Scientist: This site on the bacterial small ribosomal subunit protein uS9 mixes charged, aromatic and aliphatic side chains across helices, strands and loops. How does a nanobody cover the greasy parts while giving polar groups partners to replace the water they lose?

The target sequence is: MADRQQYYGTGRRKSSTARVFLRPGKGEIKVNNRALEDYFGRETSCMIVRQPLETVDVIGKFDIYATVVGGGISGQAGAVRLGIARALVAYDEHDLAEDAEPNPNSFRRKLRARGLLTRDSRRVERKKVGLHKARRATQYSKR

The starting nanobody is: QVQLQESGGGLVQPGGSLRLSCAASGTDDIPTSRGWYRQAPGKERELVASISASGSTTYAESVEGRFTISRDNVKNTLYLQMNSLKPEDTAMYYCRDYLYNSWGQGTQVTVSS

Predicted complex (target, then binder):
């Protein structure tokens, strides 16, 4: 196989889960083996997916392959966006020490400033670990 | 694709200094993550220093405070300033581009009396 490097990120939004692979390329984005515009159909969803790339000014520099399952189109676009953002951070930080000095120009800082690395929505239910004995925990049970 | 060419190695006495250069061609003007590695005879190649696409730097403990990685994005060239050189720094030094996973051919650094 070629010695091509790739960077990986995952994203979750609502019920959607995305796995994103970022490789050197010309800006091709595929989702579930279909072109971005074909898969999502709506320009707003395509714009959402591209936000991390625009934020760190790398439009046209990567080929991106994503798989996404679950949820509706809105959740899937958000999941893919987060996966792309995380893959970009992985690329920017792959050798950084855990206690490295903050870099105001880092991909992580830029992406956080735009809210593109938001970890979990408060609507995401809690994991069983430690909290399962209670039942309808806050966000997922608040009706 | 990116092609990398190192230069600036040589023979130097302990305590001396060298500046390595790595010119890149065949890539865009946009900065990419790059690093310097070294390999002494009989040892595995090890990271010396790297610089991320956004400019964050990382150094191996053995060289921290003595070596400085930098780059010139206009010339598309990566640098390693090596000060206070020790015999343990003797190795072949390689430049790497992390996006294309490309390596240069290496430049020899020898620190000896």
């Amino acid at each position: 196989m070629a010695d091509r490097q790739q960077y990986y990120g995952t994203g979750r939004r609502k019920s959607s889960t995305a796995r994103v692979f970022l490789r050197p390329g010309k800006g091709e984005i595929k989702v579930n083996n279909r072109a971005l515009e074909d898969y999502f159909g709506r320009e707003t969803s395509c714009m959402i997916v591209r936000q991390p790339l625009e934020t760190v000014d790398v439009i046209g520099k990567f080929d991106i392959y994503a798989t996404v399952v679950g949820g509706g189109i809105s959740g899937q676009a958000g999941a893919v966006r987060l996966g792309i953002a995380r893959a970009l951070v992985a690329y920017d930080e792959h050798d950084l020490a855990e206690d490295a000095e903050p870099n105001p120009n880092s991909f992580r800082r830029k992406l956080r400033a735009r809210g593109l690395l938001t970890r979990d929505s408060r609507r995401v239910e809690r994991k069983k670990v430690g909290l399962h004995k209670a039942r309808r925990a806050t966000q997922y049970s608040k009706r | 694709q990116v092609q990398l060419q190192e230069s600036g190695g040589g023979l130097v006495q302990p305590g001396g200094s060298l500046r390595l250069s790595c010119a890149a061609s065949g890539t865009d003007d946009i900065p990419t993550s790059r690093g310097w590695y070294r390999q002494a005879p009989g040892k595995e190649r090890e990271l010396v220093a790297s610089i991320s696409a956004s400019g964050s730097t990382t150094y191996a403990e053995s060289v921290e405070g003595r070596f400085t990685i930098s780059r010139d994005n206009v010339k598309n060239t990566l640098y390693l300033q090596m000060n206070s050189l020790k015999p343990e720094d003797t190795a072949m030094y390689y430049c790497r581009d992390y996006l294309y996973n490309s390596w240069g051919q290496g430049t020899q650094v020898t620190v000896s009396s």

Colleague: We can compare each candidate with the current lead, initially that starting nanobody. All structures and binding effects here are computed, not measured. Numbering runs sequentially along each chain, without an antibody scheme.

Scientist: Take serine in place of Thr58 in CDR2, with phenylalanine in place of Tyr98 in CDR3. The threonine touches target Asp95 and Leu96, hydrogen-bonding to the Asp95 backbone. The tyrosine lies against target His94 and Asp95, bonding to Asp95 and, through its backbone, Tyr7.

Colleague: Predicted affinity is lower, and the binder cannot be placed reliably. Losing a hydroxyl or a methyl might matter, but the edits are not separated.

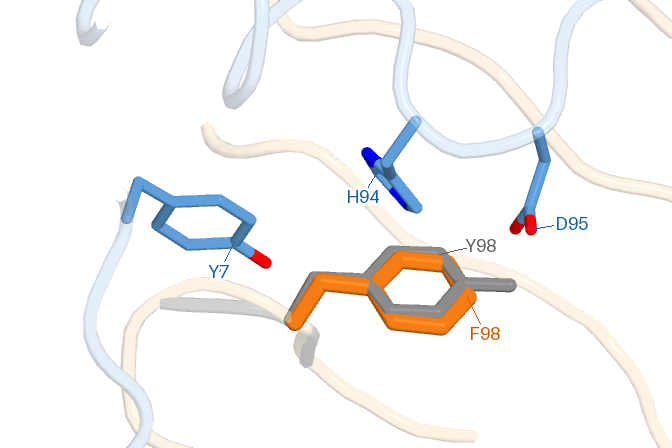
Phenylalanine in place of Tyr98 is overlaid on the earlier pose near target Tyr7, His94 and Asp95, with the old side chain gray, the new orange and the target blue. The close-ups each come from a single predicted structure, whose polar contacts are dashed; the description keeps to bonds found in a majority of the models.

Scientist: What about threonine in place of Ser33? This CDR1 serine rests against target Tyr91 and hydrogen-bonds to it through the backbone.

Colleague: That is predicted to weaken binding greatly. No dependable pose emerges; perhaps the added methyl lacks room.

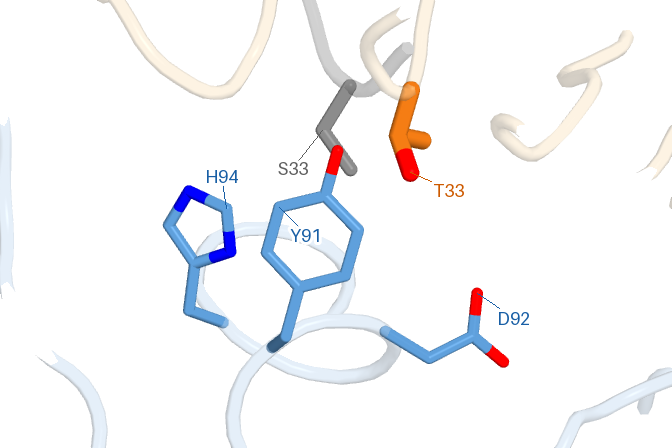
Threonine in place of Ser33 is shown near target Tyr91, Asp92 and His94.

Scientist: And isoleucine in place of Thr57, with methionine in place of Thr58? The former only grazes target Leu96, while the latter has those Asp95 and Leu96 contacts.

Colleague: The pair is predicted to improve binding and becomes the current lead. Met58 lies against target Leu96, and Ile57 has no stable contact. Binder positions 58 and 98 both lose their hold on target Asp95. Greater hydrophobicity near Leu96 may compensate, but neither edit can take sole credit.

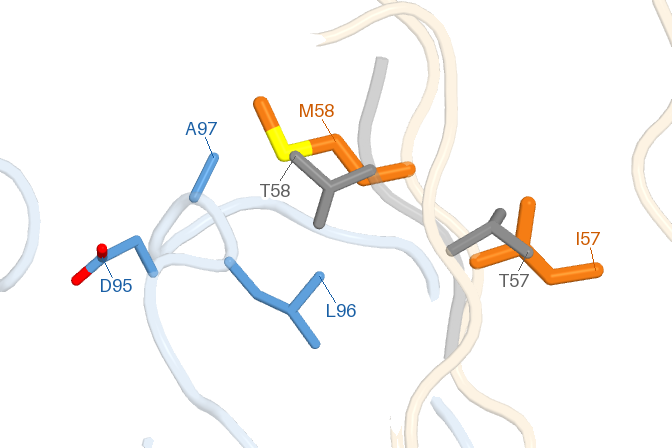
Isoleucine in place of Thr57 and methionine in place of Thr58 appear with target Asp95, Leu96 and Ala97.

Scientist: Ser56 in CDR2 hydrogen-bonds to target Asn103. What does threonine in its place do?

Colleague: Predicted affinity is about the same, so the current lead stays. The pose shifts, with threonine touching target Leu96 and keeping the Asn103 bond, probably because it still offers a hydroxyl.

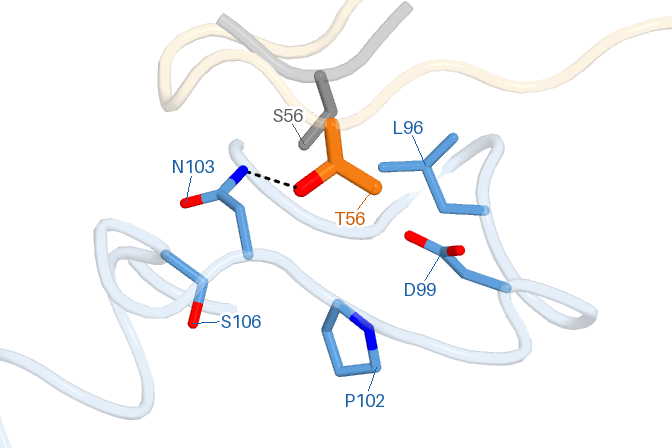
Threonine in place of Ser56 is shown with target Leu96, Asn103 and Ser106.

Scientist: Consider glutamine in place of both Ile51 and Ser54 in CDR2. Ile51 hardly reaches target His94. Ser54 bonds to target Asp92 and Asn103 through both backbone and side chain, and nestles against Ser106 and Phe107.

Colleague: Predicted affinity is far lower, with no trustworthy placement. Glutamine may be too long for the serine's niche, though the edit at 51 could also disturb the nanobody's own packing.

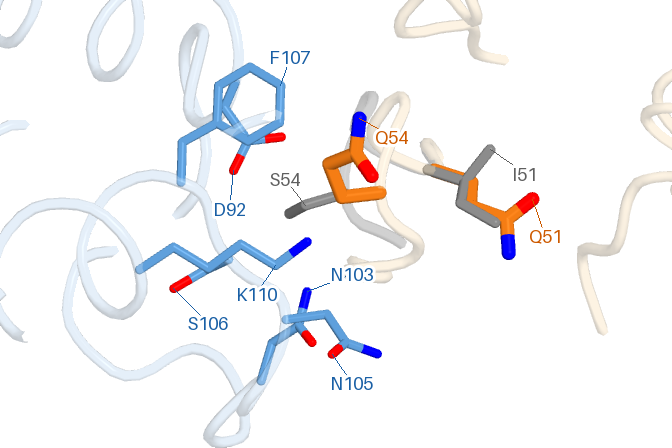
Glutamines in place of Ile51 and Ser54 are overlaid on the earlier pose near target Asp92, Asn103, Ser106 and Phe107.

Scientist: How about lysine in place of Asp29, a CDR1 residue that just brushes target Lys61?

Colleague: Predicted binding is essentially unchanged, and the edit is not kept. The lysine finds no steady partner, which may explain why reversing the charge matters little. Binder Tyr98 regains its contacts with target Asp95, while binder Ser33 loses a bond to the target's Tyr91 backbone.

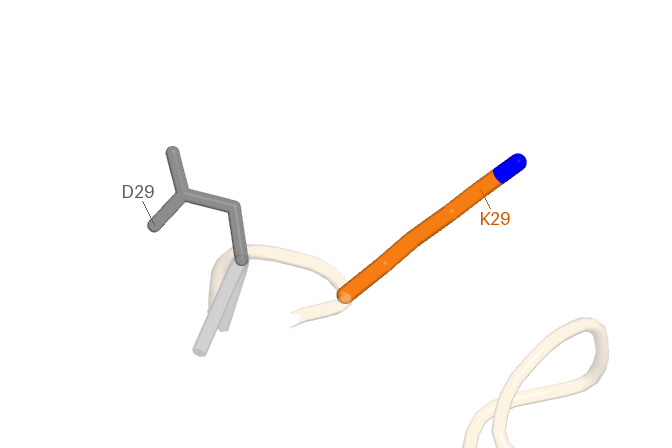
Lysine in place of Asp29 is shown with the old binder overlaid on the new pose.

Scientist: What of leucine in place of Tyr98? The tyrosine now touches target His94 and keeps its backbone bond to Tyr7.

Colleague: This is predicted to strengthen binding, and the candidate becomes the current lead. Leucine keeps both contacts and also meets target Asp95. The pose shifts: framework Tyr37 bonds to Asp95, and binder Leu47 and Ser50 close against it, although binder Ser33 loses its bond to the target's Tyr91 backbone. A smaller side chain plausibly lets the nanobody settle around the aspartate.

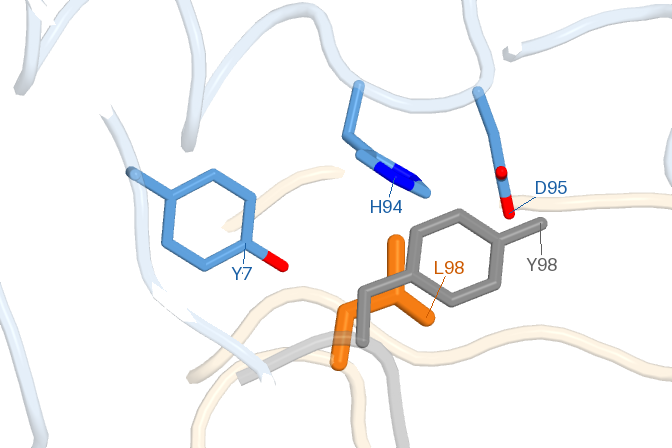
Leucine in place of Tyr98 appears with target Tyr7, His94 and Asp95.

Scientist: Binder Ile57 only skims target Leu96. What happens with threonine back in its place?

Colleague: The edit is predicted to impair binding severely, leaving the pose uncertain. Target contacts do not explain this; a hydrophobic residue may support CDR2's shape.

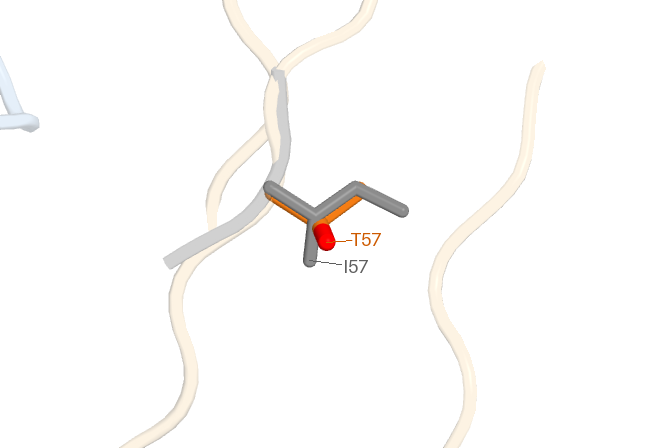
Threonine in place of Ile57 is shown with no target residue close enough to draw.

Scientist: And serine in place of Met58, which now lies against target Leu96 and Ala97?

Colleague: Predicted affinity is higher, making this the current lead. Serine still touches Leu96 and hydrogen-bonds to the Ala97 backbone, while binder Ser50 gains a bond to the target's Asp95 backbone. A small hydroxyl seems to suit this loop's exposed peptide groups. Serine also featured in the first candidate, so the accompanying residues probably matter.

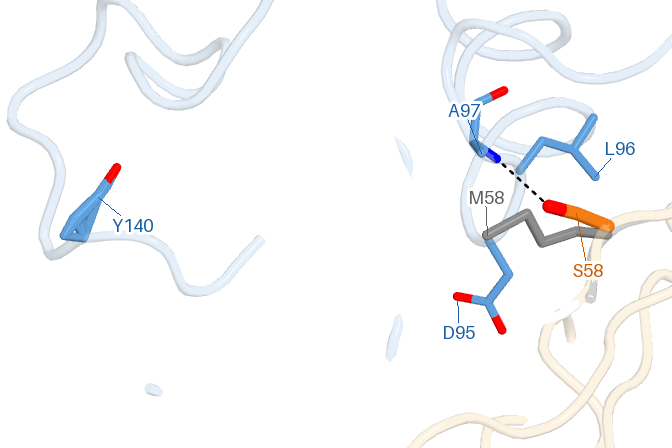
Serine in place of Met58 is shown with target Asp95, Leu96 and Ala97.

Scientist: What about alanine in place of Ser56? The serine now contacts target Leu96 and Asn103, bonding to the latter.

Colleague: Predicted affinity is much lower. Alanine touches both but loses the hydrogen bond. At target Lys61, binder Asp29 gains a salt bridge and binder Thr27 loses a bond. Since threonine is tolerated at 56, the hydroxyl looks important.

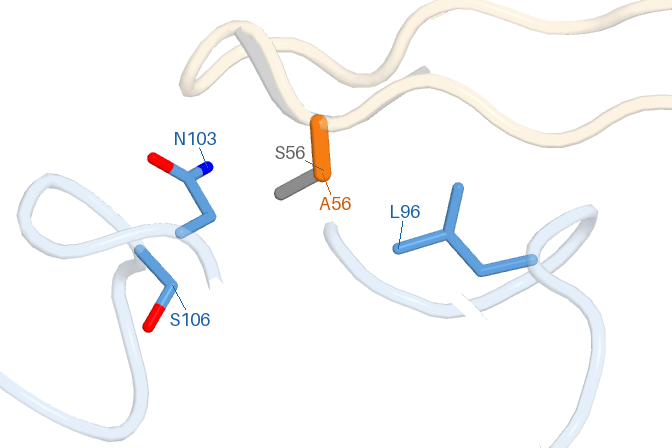
Alanine in place of Ser56 appears with target Leu96, Asn103 and Ser106.

Scientist: Asp28 in CDR1 forms a salt bridge with target Lys61. How does isoleucine fare in its place?

Colleague: Predicted affinity hardly moves, and the current lead stands. Isoleucine barely reaches Lys61, and binder Thr27 and Leu99 lose their contacts with it. The bridge may contribute little, perhaps because water competes for both charges.

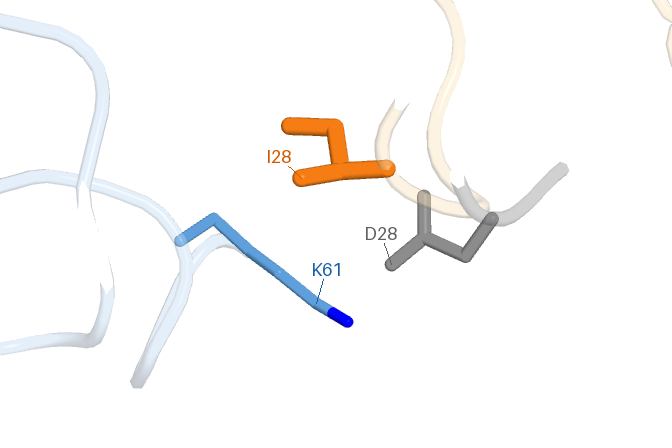
Isoleucine in place of Asp28 is shown with target Lys61.

Scientist: Take proline in place of Ser50, with asparagine in place of Ser54. Ser50 touches target Asp95 and bonds to its backbone; Ser54 links target Asp92 and Asn103.

Colleague: Together they are predicted to weaken binding sharply, and no reliable arrangement emerges. Proline could distort the backbone, or asparagine could crowd its niche.

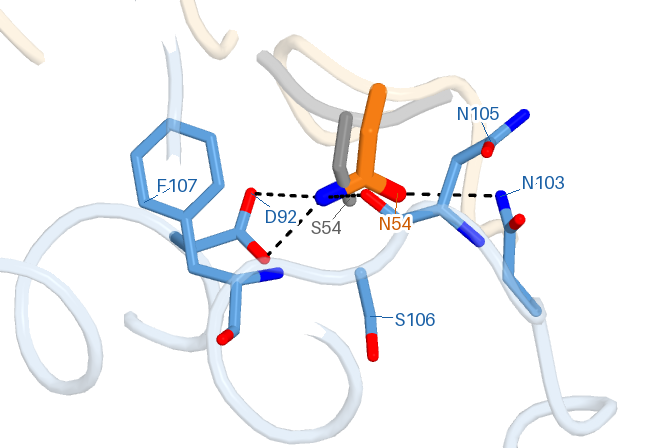
Asparagine in place of Ser54 appears with target Asp92, Asn103, Ser106 and Phe107.

Scientist: And glutamate in place of Asn101, which rests against target Gln5 from CDR3?

Colleague: That is predicted to impair binding greatly. The Gln5 contact persists, while binder Thr27 loses its bond to target Lys61. Repulsion from nearby target Asp3 is conceivable, but the contacts offer no clear explanation.

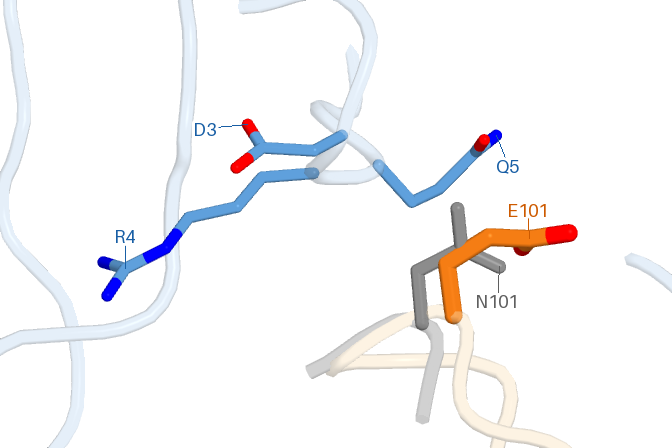
Glutamate in place of Asn101 is shown with target Asp3, Arg4 and Gln5.

Scientist: What of aspartate in place of Ser54, with serine in place of Gly55? Ser54 holds target Asp92 and Asn103, and the glycine only grazes Asn103.

Colleague: Predicted affinity is far lower, without a credible pose. A carboxylate beside target Asp92 would probably be repelled, although losing glycine's flexibility may contribute.

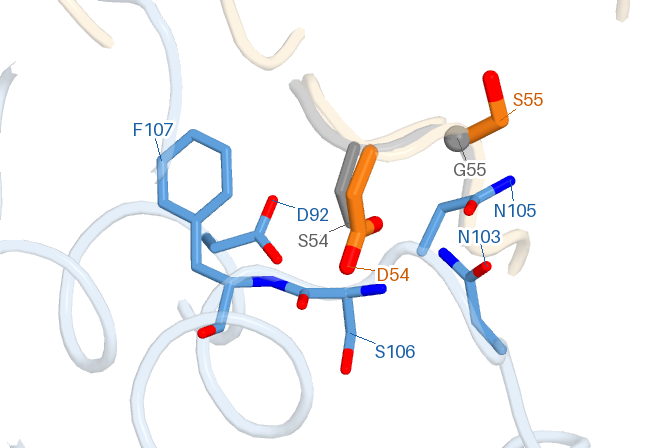
Aspartate in place of Ser54 and serine in place of Gly55 are overlaid on the earlier pose near target Asp92, Asn103 and Phe107.

Scientist: Consider glycine in place of Ser33, with asparagine in place of Ser58. Ser33 meets target Tyr91; Ser58 touches target Leu96 and bonds to the Ala97 backbone.

Colleague: This candidate is predicted to weaken binding greatly. Glycine keeps the backbone bond to Tyr91 but loses the packing. Asparagine touches target Asp95 and Leu96, bonding to the backbone of Asp95 instead of Ala97. Binder Ser50 loses its bond to Asp95, binder Leu98 its contact there, and binder Thr27 its bond to target Lys61. Either edit could be responsible.

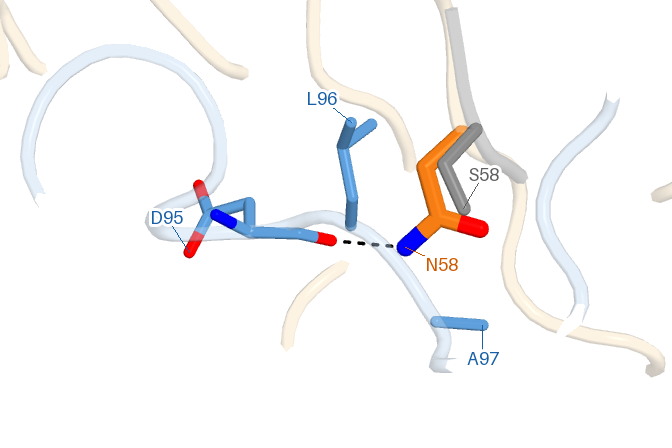
Asparagine in place of Ser58 appears with target Asp95, Leu96 and Ala97.

Scientist: How about asparagine in place of Gly55, with leucine in place of Ile57? The glycine brushes target Asn103, and the isoleucine skims target Leu96 and Ala100.

Colleague: Predicted binding is comparable, so neither is kept. Those contacts remain faint, leucine also grazes target Glu101, and binder Thr27 loses its bond to target Lys61. Leucine may preserve the hydrophobic character useful at 57.

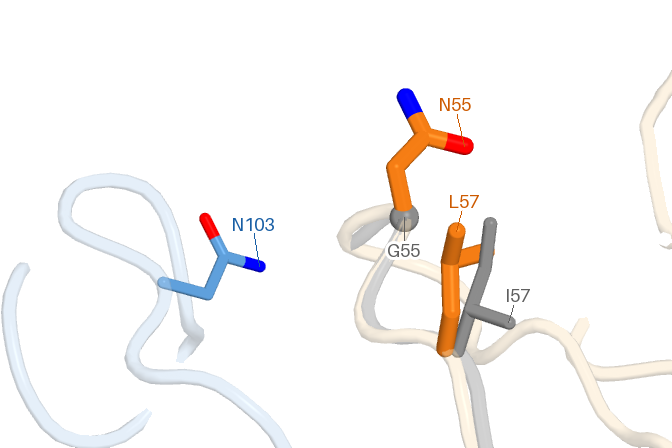
Asparagine in place of Gly55 and leucine in place of Ile57 are shown with target Asn103.

Scientist: And tyrosine in place of Asn101, the residue against target Gln5?

Colleague: Predicted affinity is much lower, and the placement is uncertain. Tyrosine and glutamate are both larger than asparagine, so space may be limited.

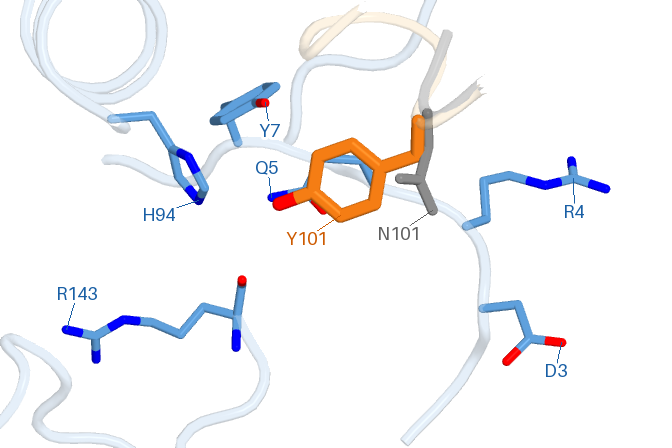
Tyrosine in place of Asn101 is overlaid on the earlier pose near target Asp3, Gln5, Tyr7 and His94.

Scientist: Which design is best overall?

Colleague: The current lead, with isoleucine in place of Thr57, serine in place of Thr58 and leucine in place of Tyr98. Its predicted affinity is far higher than the starting nanobody's, and its interface is modelled with confidence.

Its sequence is: QVQLQESGGGLVQPGGSLRLSCAASGTDDIPTSRGWYRQAPGKERELVASISASGSISYAESVEGRFTISRDNVKNTLYLQMNSLKPEDTAMYYCRDLLYNSWGQGTQVTVSS

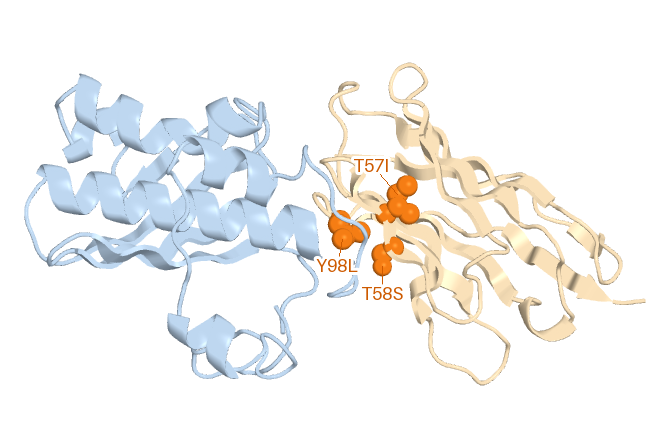
The final complex shows the target in pale blue and the binder in pale orange, with side chains that differ from the start as orange spheres.

Scientist: So what does this target want from a binder?

Colleague: The predictions favor small hydroxyl side chains in CDR2: Ser52 and Ser54 at target Asp92, Ser54 and serine or threonine at 56 for target Asn103, and Ser50 and Ser58 along the target backbone at Asp95 and Ala97. They also favor an aliphatic residue at binder position 57, despite its scant contact, and leucine at 98, with framework Tyr37 and Leu47 helping to enclose target Asp95. Binder Ser33, Ala53 and Leu99 cover target Tyr91, and binder Leu99 and Tyr100 meet target Pro24, though of these only Ser33 is probed by edits.

On the binder, the predictions argue against threonine at 33 or 57, removing the hydroxyl at 56, and glutamate or tyrosine at 101. Larger or acidic residues at 54 also look unfavorable, although each comes paired with another edit. The charges at 28 and 29 each appear dispensable.